The starting design was a 114-residue nanobody directed at the bacterial UPF0102 protein HY575_02460. All structures and outcomes described here were computed, not measured.

Target sequence: MSRRQEVAVAGEAAARAFLEARGLRVLASRFRALRGEIDLVAREGSTVVFVEVKTRRTATFGPPEGAVRAPKQRQIAKVAEAFLSASGLRGAPCRFDVVAVDLAAHPARVTWIRDAFPAEGLPLL

Starting nanobody: QVQLVESGGGLVQAEGSLRLSCLVSGDLFSDYSVGWYRQAPGKQREFVARINSVDSTWYADSVRGRFTISKDNSKKTLYLQMGSLQPEDTAVYYCRLQASRVYWGQGTQVTVSS

Residues are numbered sequentially along each chain, not by an antibody scheme. In the nanobody's CDR1, Y32 lay against target E44 and R114 and hydrogen-bonded to E44, while S33 hydrogen-bonded to target D115. In CDR2, R50 formed salt bridges with target D115 and E120, N52 bonded to the D115 backbone, and W58 covered target A116, F117 and P118. CDR3 made hydrogen bonds to target S46, T47 and C94, largely through backbone atoms. Each mutant was built on and compared with the current lead, the best design up to that point, and all edits were in the nanobody.

The first mutant combined V54I and S100H, and predicted binding was improved. V54 had only grazed target I113, whereas the larger isoleucine rested against it, plausibly burying more nonpolar surface. H100 kept the serine's contacts with target E44 and S46 but lacked its hydrogen bonds to target T47 in this model. Their contributions could not be separated, and both edits were carried forward.

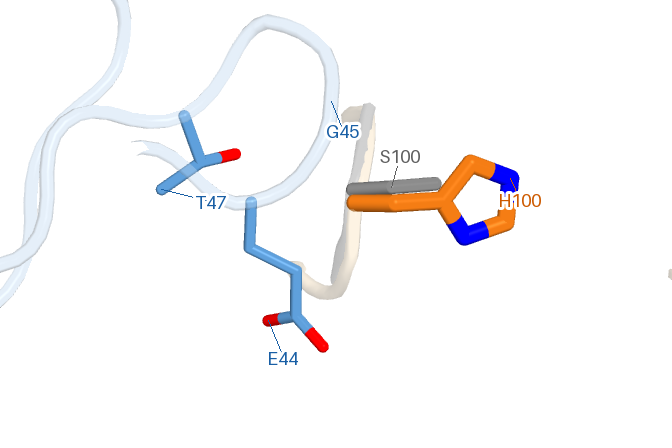
S100H is shown near target E44, G45 and T47, with the old side chain gray, the new one orange and target residues blue. Throughout, dashed lines are the polar contacts of just the one model drawn; only those that persist from model to model count as bonds in the text.

Y32F with S33G was predicted to be very harmful. Without the tyrosine hydroxyl, F32 lost the hydrogen bond and packing with target E44, lying instead against target R95 and R114. Glycine gave up the hydrogen bond to target D115 and hardly reached it. New contacts elsewhere, including nanobody F47 against target E120, evidently did not compensate.

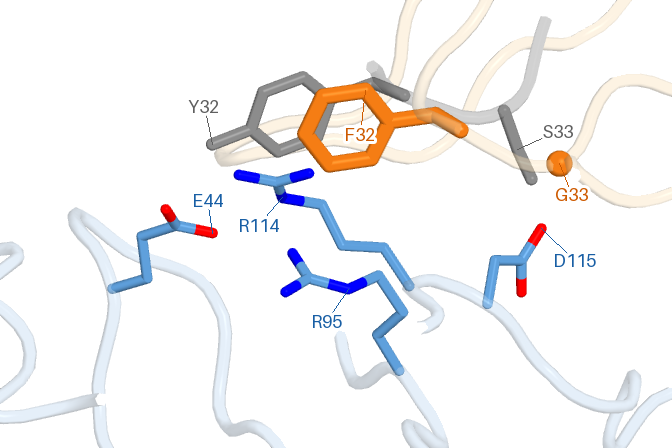
Y32F and S33G are shown with target E44, R95, R114 and D115.

The pair R96M and Q98T was predicted to destabilize the complex. In the current lead, R96 hydrogen-bonded to the backbone of target L124 and L125 and leaned on L125, but methionine found no steady partner. The shorter T98 lost the glutamine's bond to the backbone of target C94 and only brushed target T47. Either loss could have been responsible.

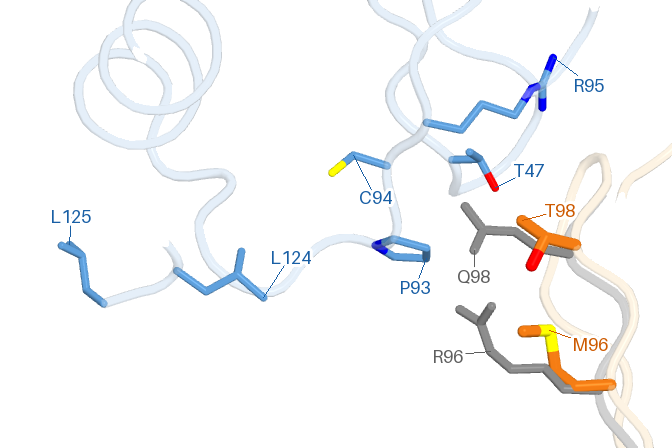
Q98T and R96M appear beside target T47, P93, C94, R95, L124 and L125.

With S33Y and W58Y, predicted binding was sharply reduced. The nanobody could not be placed reliably on the target, so there were no new contacts to interpret. A tyrosine may have been too bulky where S33 met target D115, and a smaller ring at nanobody position 58 may have covered target A116 through P118 less well.

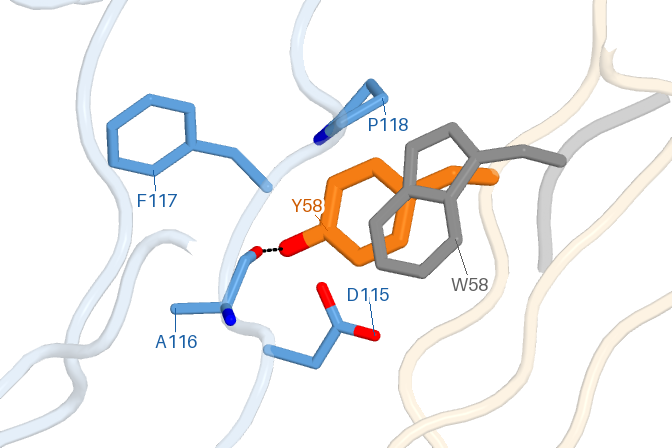
W58Y is shown with target D115, A116, F117 and P118.

S33G paired with R96K was predicted to be harmless but no real gain, so the current lead stayed. Glycine again lost the hydrogen bond to target D115. K96 traded the arginine's contacts with target L124 and L125 for a salt bridge to target E120, which nanobody Y37 and F47 also engaged. This pointed to Y32F as the likelier problem in the earlier glycine mutant, although the E120 contacts could have masked a cost here.

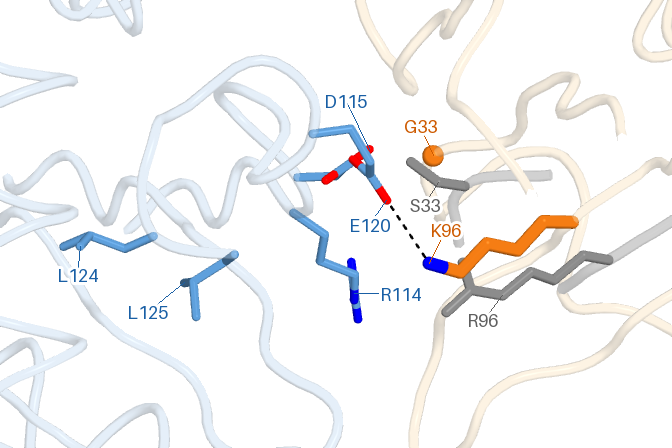
R96K and S33G appear with target R114, D115, E120, L124 and L125.

S33P and Q98L together were predicted to stabilize the complex. Proline stayed against target D115 without the serine's hydrogen bond, and leucine exchanged the bond to target C94 for packing against target T47 and R95. Nanobody N52 and W58 also settled against D115, while nanobody D31 lost its backbone bond to target R114. Closer packing seemed to outweigh the missing hydrogen bonds, and this mutant became the current lead.

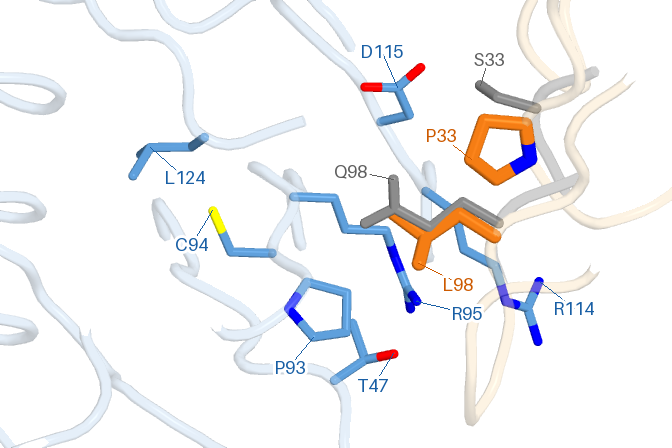
Q98L and S33P are shown among target T47, P93, C94, R95, R114, D115 and L124.

The mutant carrying R50E and H100N was predicted to be severely damaging, and it yielded no trustworthy arrangement of the two proteins. R50 had formed a salt bridge with target D115, so a glutamate there would probably have been repelled. Any added cost of replacing H100, which had rested on target E44, remained unknown.

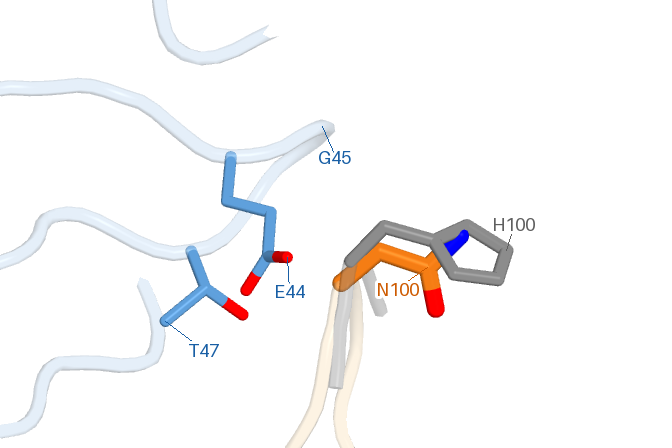
H100N is shown beside target E44, G45 and T47.

Predicted binding was greatly reduced by Y32S, P33I and N52D, and the complex could not be modelled with confidence. Serine was probably too short to replace the tyrosine's contacts with target E44, R95 and R114. Isoleucine may have crowded target D115, and N52D put a negative charge where the asparagine had touched that same acidic residue.

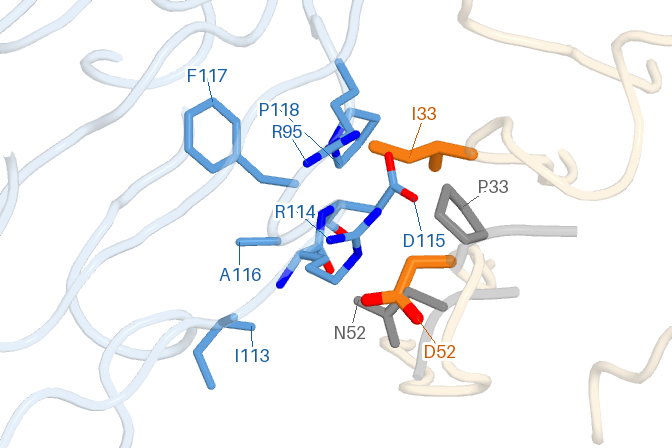
N52D and P33I appear with target R95 and I113 through P118.

R50I, I54T and R101L were jointly predicted to be very harmful, leaving the nanobody's placement uncertain. Isoleucine could not keep the salt bridge to target D115, and threonine offered target I113 less nonpolar surface. Nanobody R101 had only skimmed target S46 and T47, making the lost salt bridge a more obvious suspect.

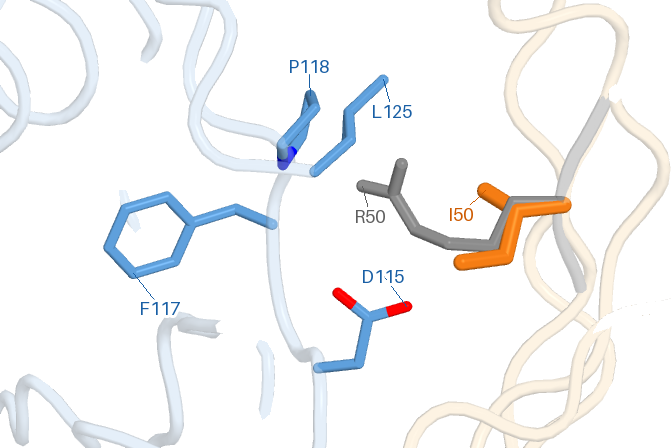
R50I, with the mutant laid onto the earlier design's pose, is shown near target D115, F117, P118 and L125.

Introducing L98R and H100R was predicted to destabilize the complex strongly, and no dependable binding geometry emerged. L98 had lain against target T47 and R95, so an arginine there may have brought like charges together. Whatever attraction R100 might have had for target E44 did not rescue the pair.

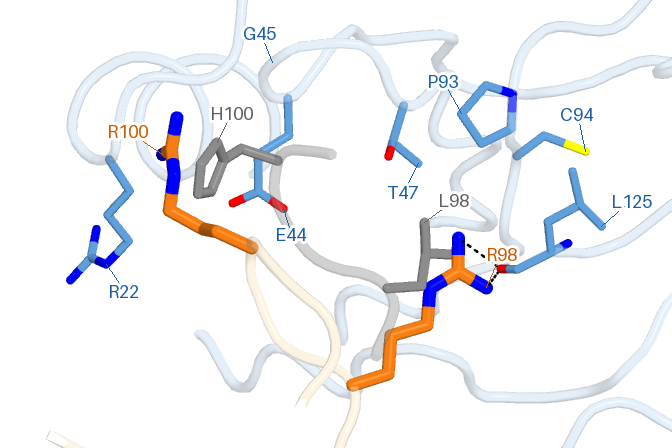
H100R and L98R are shown with target R22, E44, G45, T47, P93, C94 and L125.

For R50Y with L98E, predicted binding was greatly reduced, again without a reliable model of the complex. Tyrosine removed the positive charge facing target D115. Glutamate might in principle have paired with target R95, but it also placed a charge where leucine had supplied nonpolar packing.

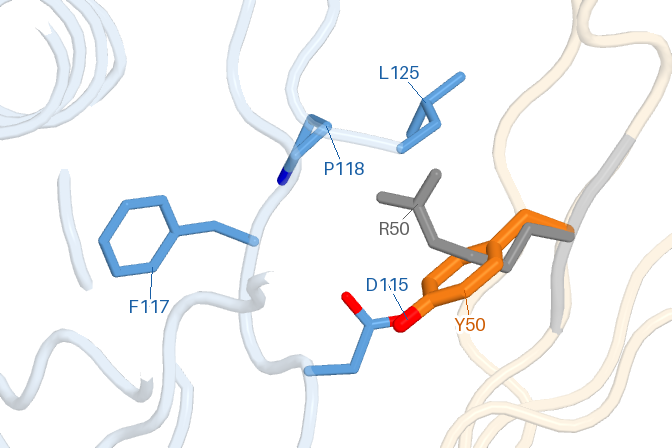
R50Y, with the mutant overlaid on the earlier design's pose, appears beside target D115, F117, P118 and L125.

R50K and R101S left predicted binding essentially unchanged and were not kept. Lysine preserved both the packing and the salt bridge with target D115, although nanobody W58 lost its contact there. S101, like the arginine before it, scarcely met target S46 and T47. Set beside the other edits at position 50, this suggested that positive charge was the important feature.

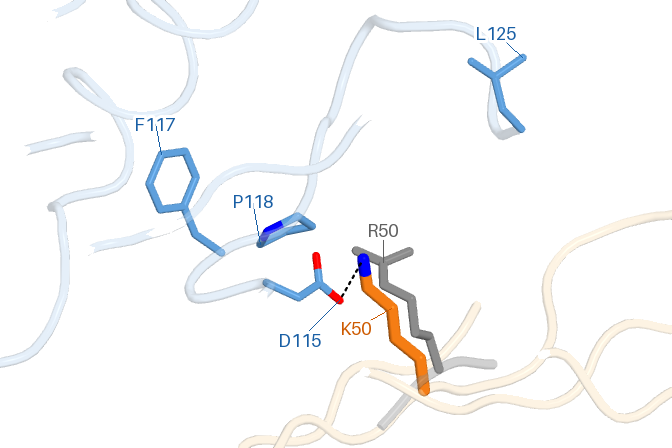
R50K is shown with target D115, F117, P118 and L125.

The combination of D31N, Y32W and S53G was predicted to be highly damaging. Nanobody positions 31 and 53 had made only glancing contact with target R114, which N31 retained and G53 did not. Tryptophan still lay against R114 but lost the tyrosine's packing with target E44 and R95 and its hydrogen bond to E44, the likeliest source of the decline.

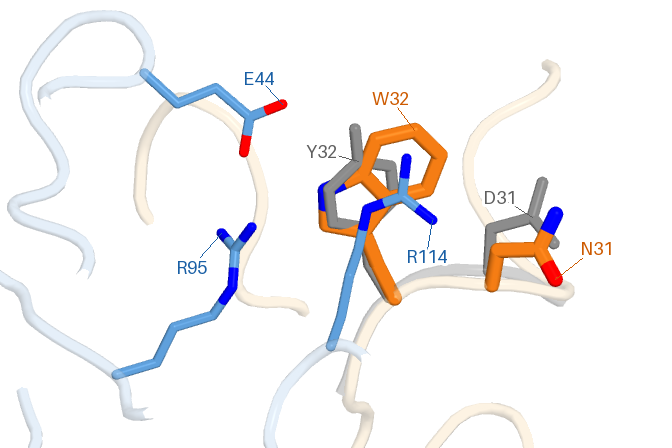
Y32W and D31N appear near target E44, R95 and R114.

R96F, A99S and H100S were predicted to be advantageous, and together they gave the new current lead. By this stage R96 merely rested on target L125, whereas phenylalanine contacted both L124 and L125. Nanobody L98 also reached both leucines, and nanobody R50 reached L124. S99 kept the backbone bond to target T47, and the restored S100 held target E44 and S46 but lost the bonds to T47 that H100 had by then regained. The enlarged hydrophobic cluster seemed the best explanation, though no mutant isolated it.

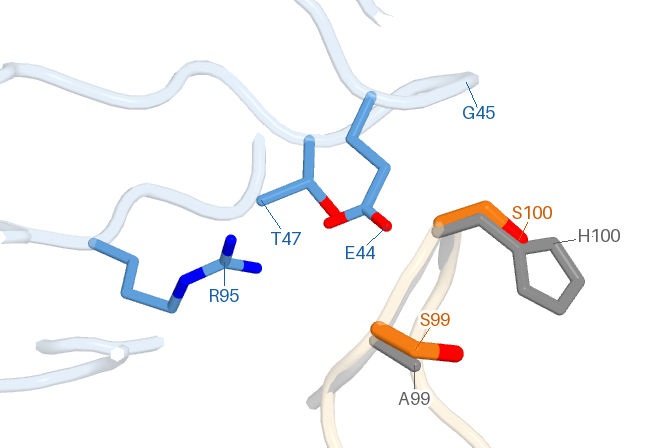
H100S and A99S are shown with target E44, G45, T47 and R95.

Y32W with P33T was predicted to destabilize the complex markedly. Tryptophan kept only the packing against target R114, giving up the tyrosine's contact with target E44 and its hydrogen bonds to both residues. Threonine added a hydrogen bond to target D115, yet nanobody N52 lost its packing there, and nanobody L98 lost contact with target T47 and L125.

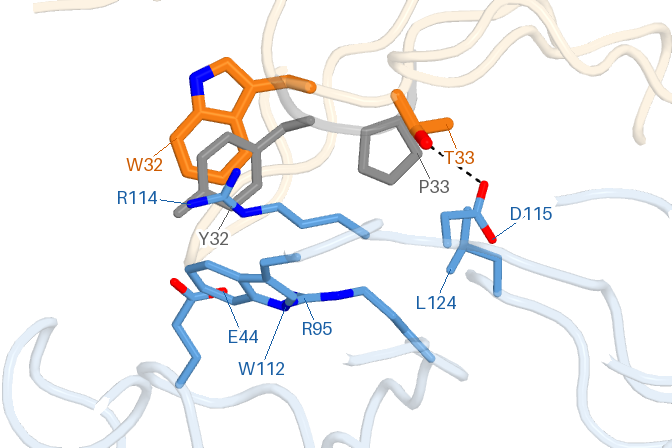
Y32W and P33T appear among target E44, R95, W112, R114, D115 and L124.

The reversions I54V and S99A were predicted to be tolerated, with little change either way, and the current lead was retained. Valine now packed against target I113 as isoleucine had, and the bond from position 99 to target T47 survived because it used the backbone. Neither of the reversed edits therefore seemed essential in this setting.

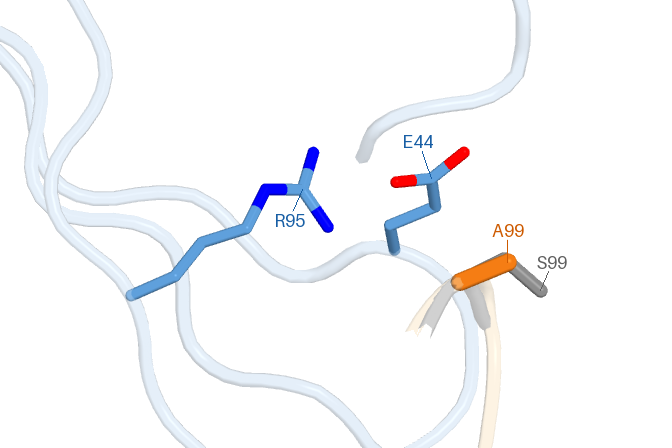
S99A is shown near target E44 and R95.

The best design overall carried S33P, V54I, R96F, Q98L and A99S, with position 100 back at its original serine. Its predicted binding was greatly improved over the start, and its interface was modelled with confidence.

Final nanobody: QVQLVESGGGLVQAEGSLRLSCLVSGDLFSDYPVGWYRQAPGKQREFVARINSIDSTWYADSVRGRFTISKDNSKKTLYLQMGSLQPEDTAVYYCFLLSSRVYWGQGTQVTVSS

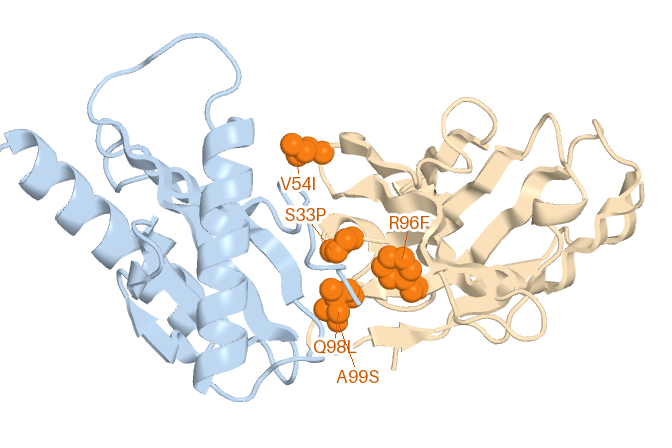
The whole final complex is shown with the target pale blue, the nanobody pale orange and the side chains that differ from the start as orange spheres.

Because edits always came in groups, the preferences at single positions remain inferences. Around target D115, the predictions favored a positive side chain at nanobody position 50, either arginine or lysine, and a compact residue at 33, with proline in the best design. Nanobody N52 and W58 supported this patch throughout the successive leads. At nanobody position 32 the predictions favored tyrosine, which reached both target E44 and R114. In CDR3 they favored phenylalanine at 96 and leucine at 98 against target L124 and L125, with the leucine also meeting target T47 and R95. Nanobody positions 99 and 100 hydrogen-bonded through their backbones and allowed some variety, while 54 accepted valine or isoleucine against target I113.

The predictions argued against removing or reversing the nanobody's charge at 50, replacing Y32 even with another aromatic, putting bulky or branched residues at 33, and introducing charge at 52 or 98. On this surface they favored keeping the polar anchors to target E44 and D115 and building nonpolar packing beside them.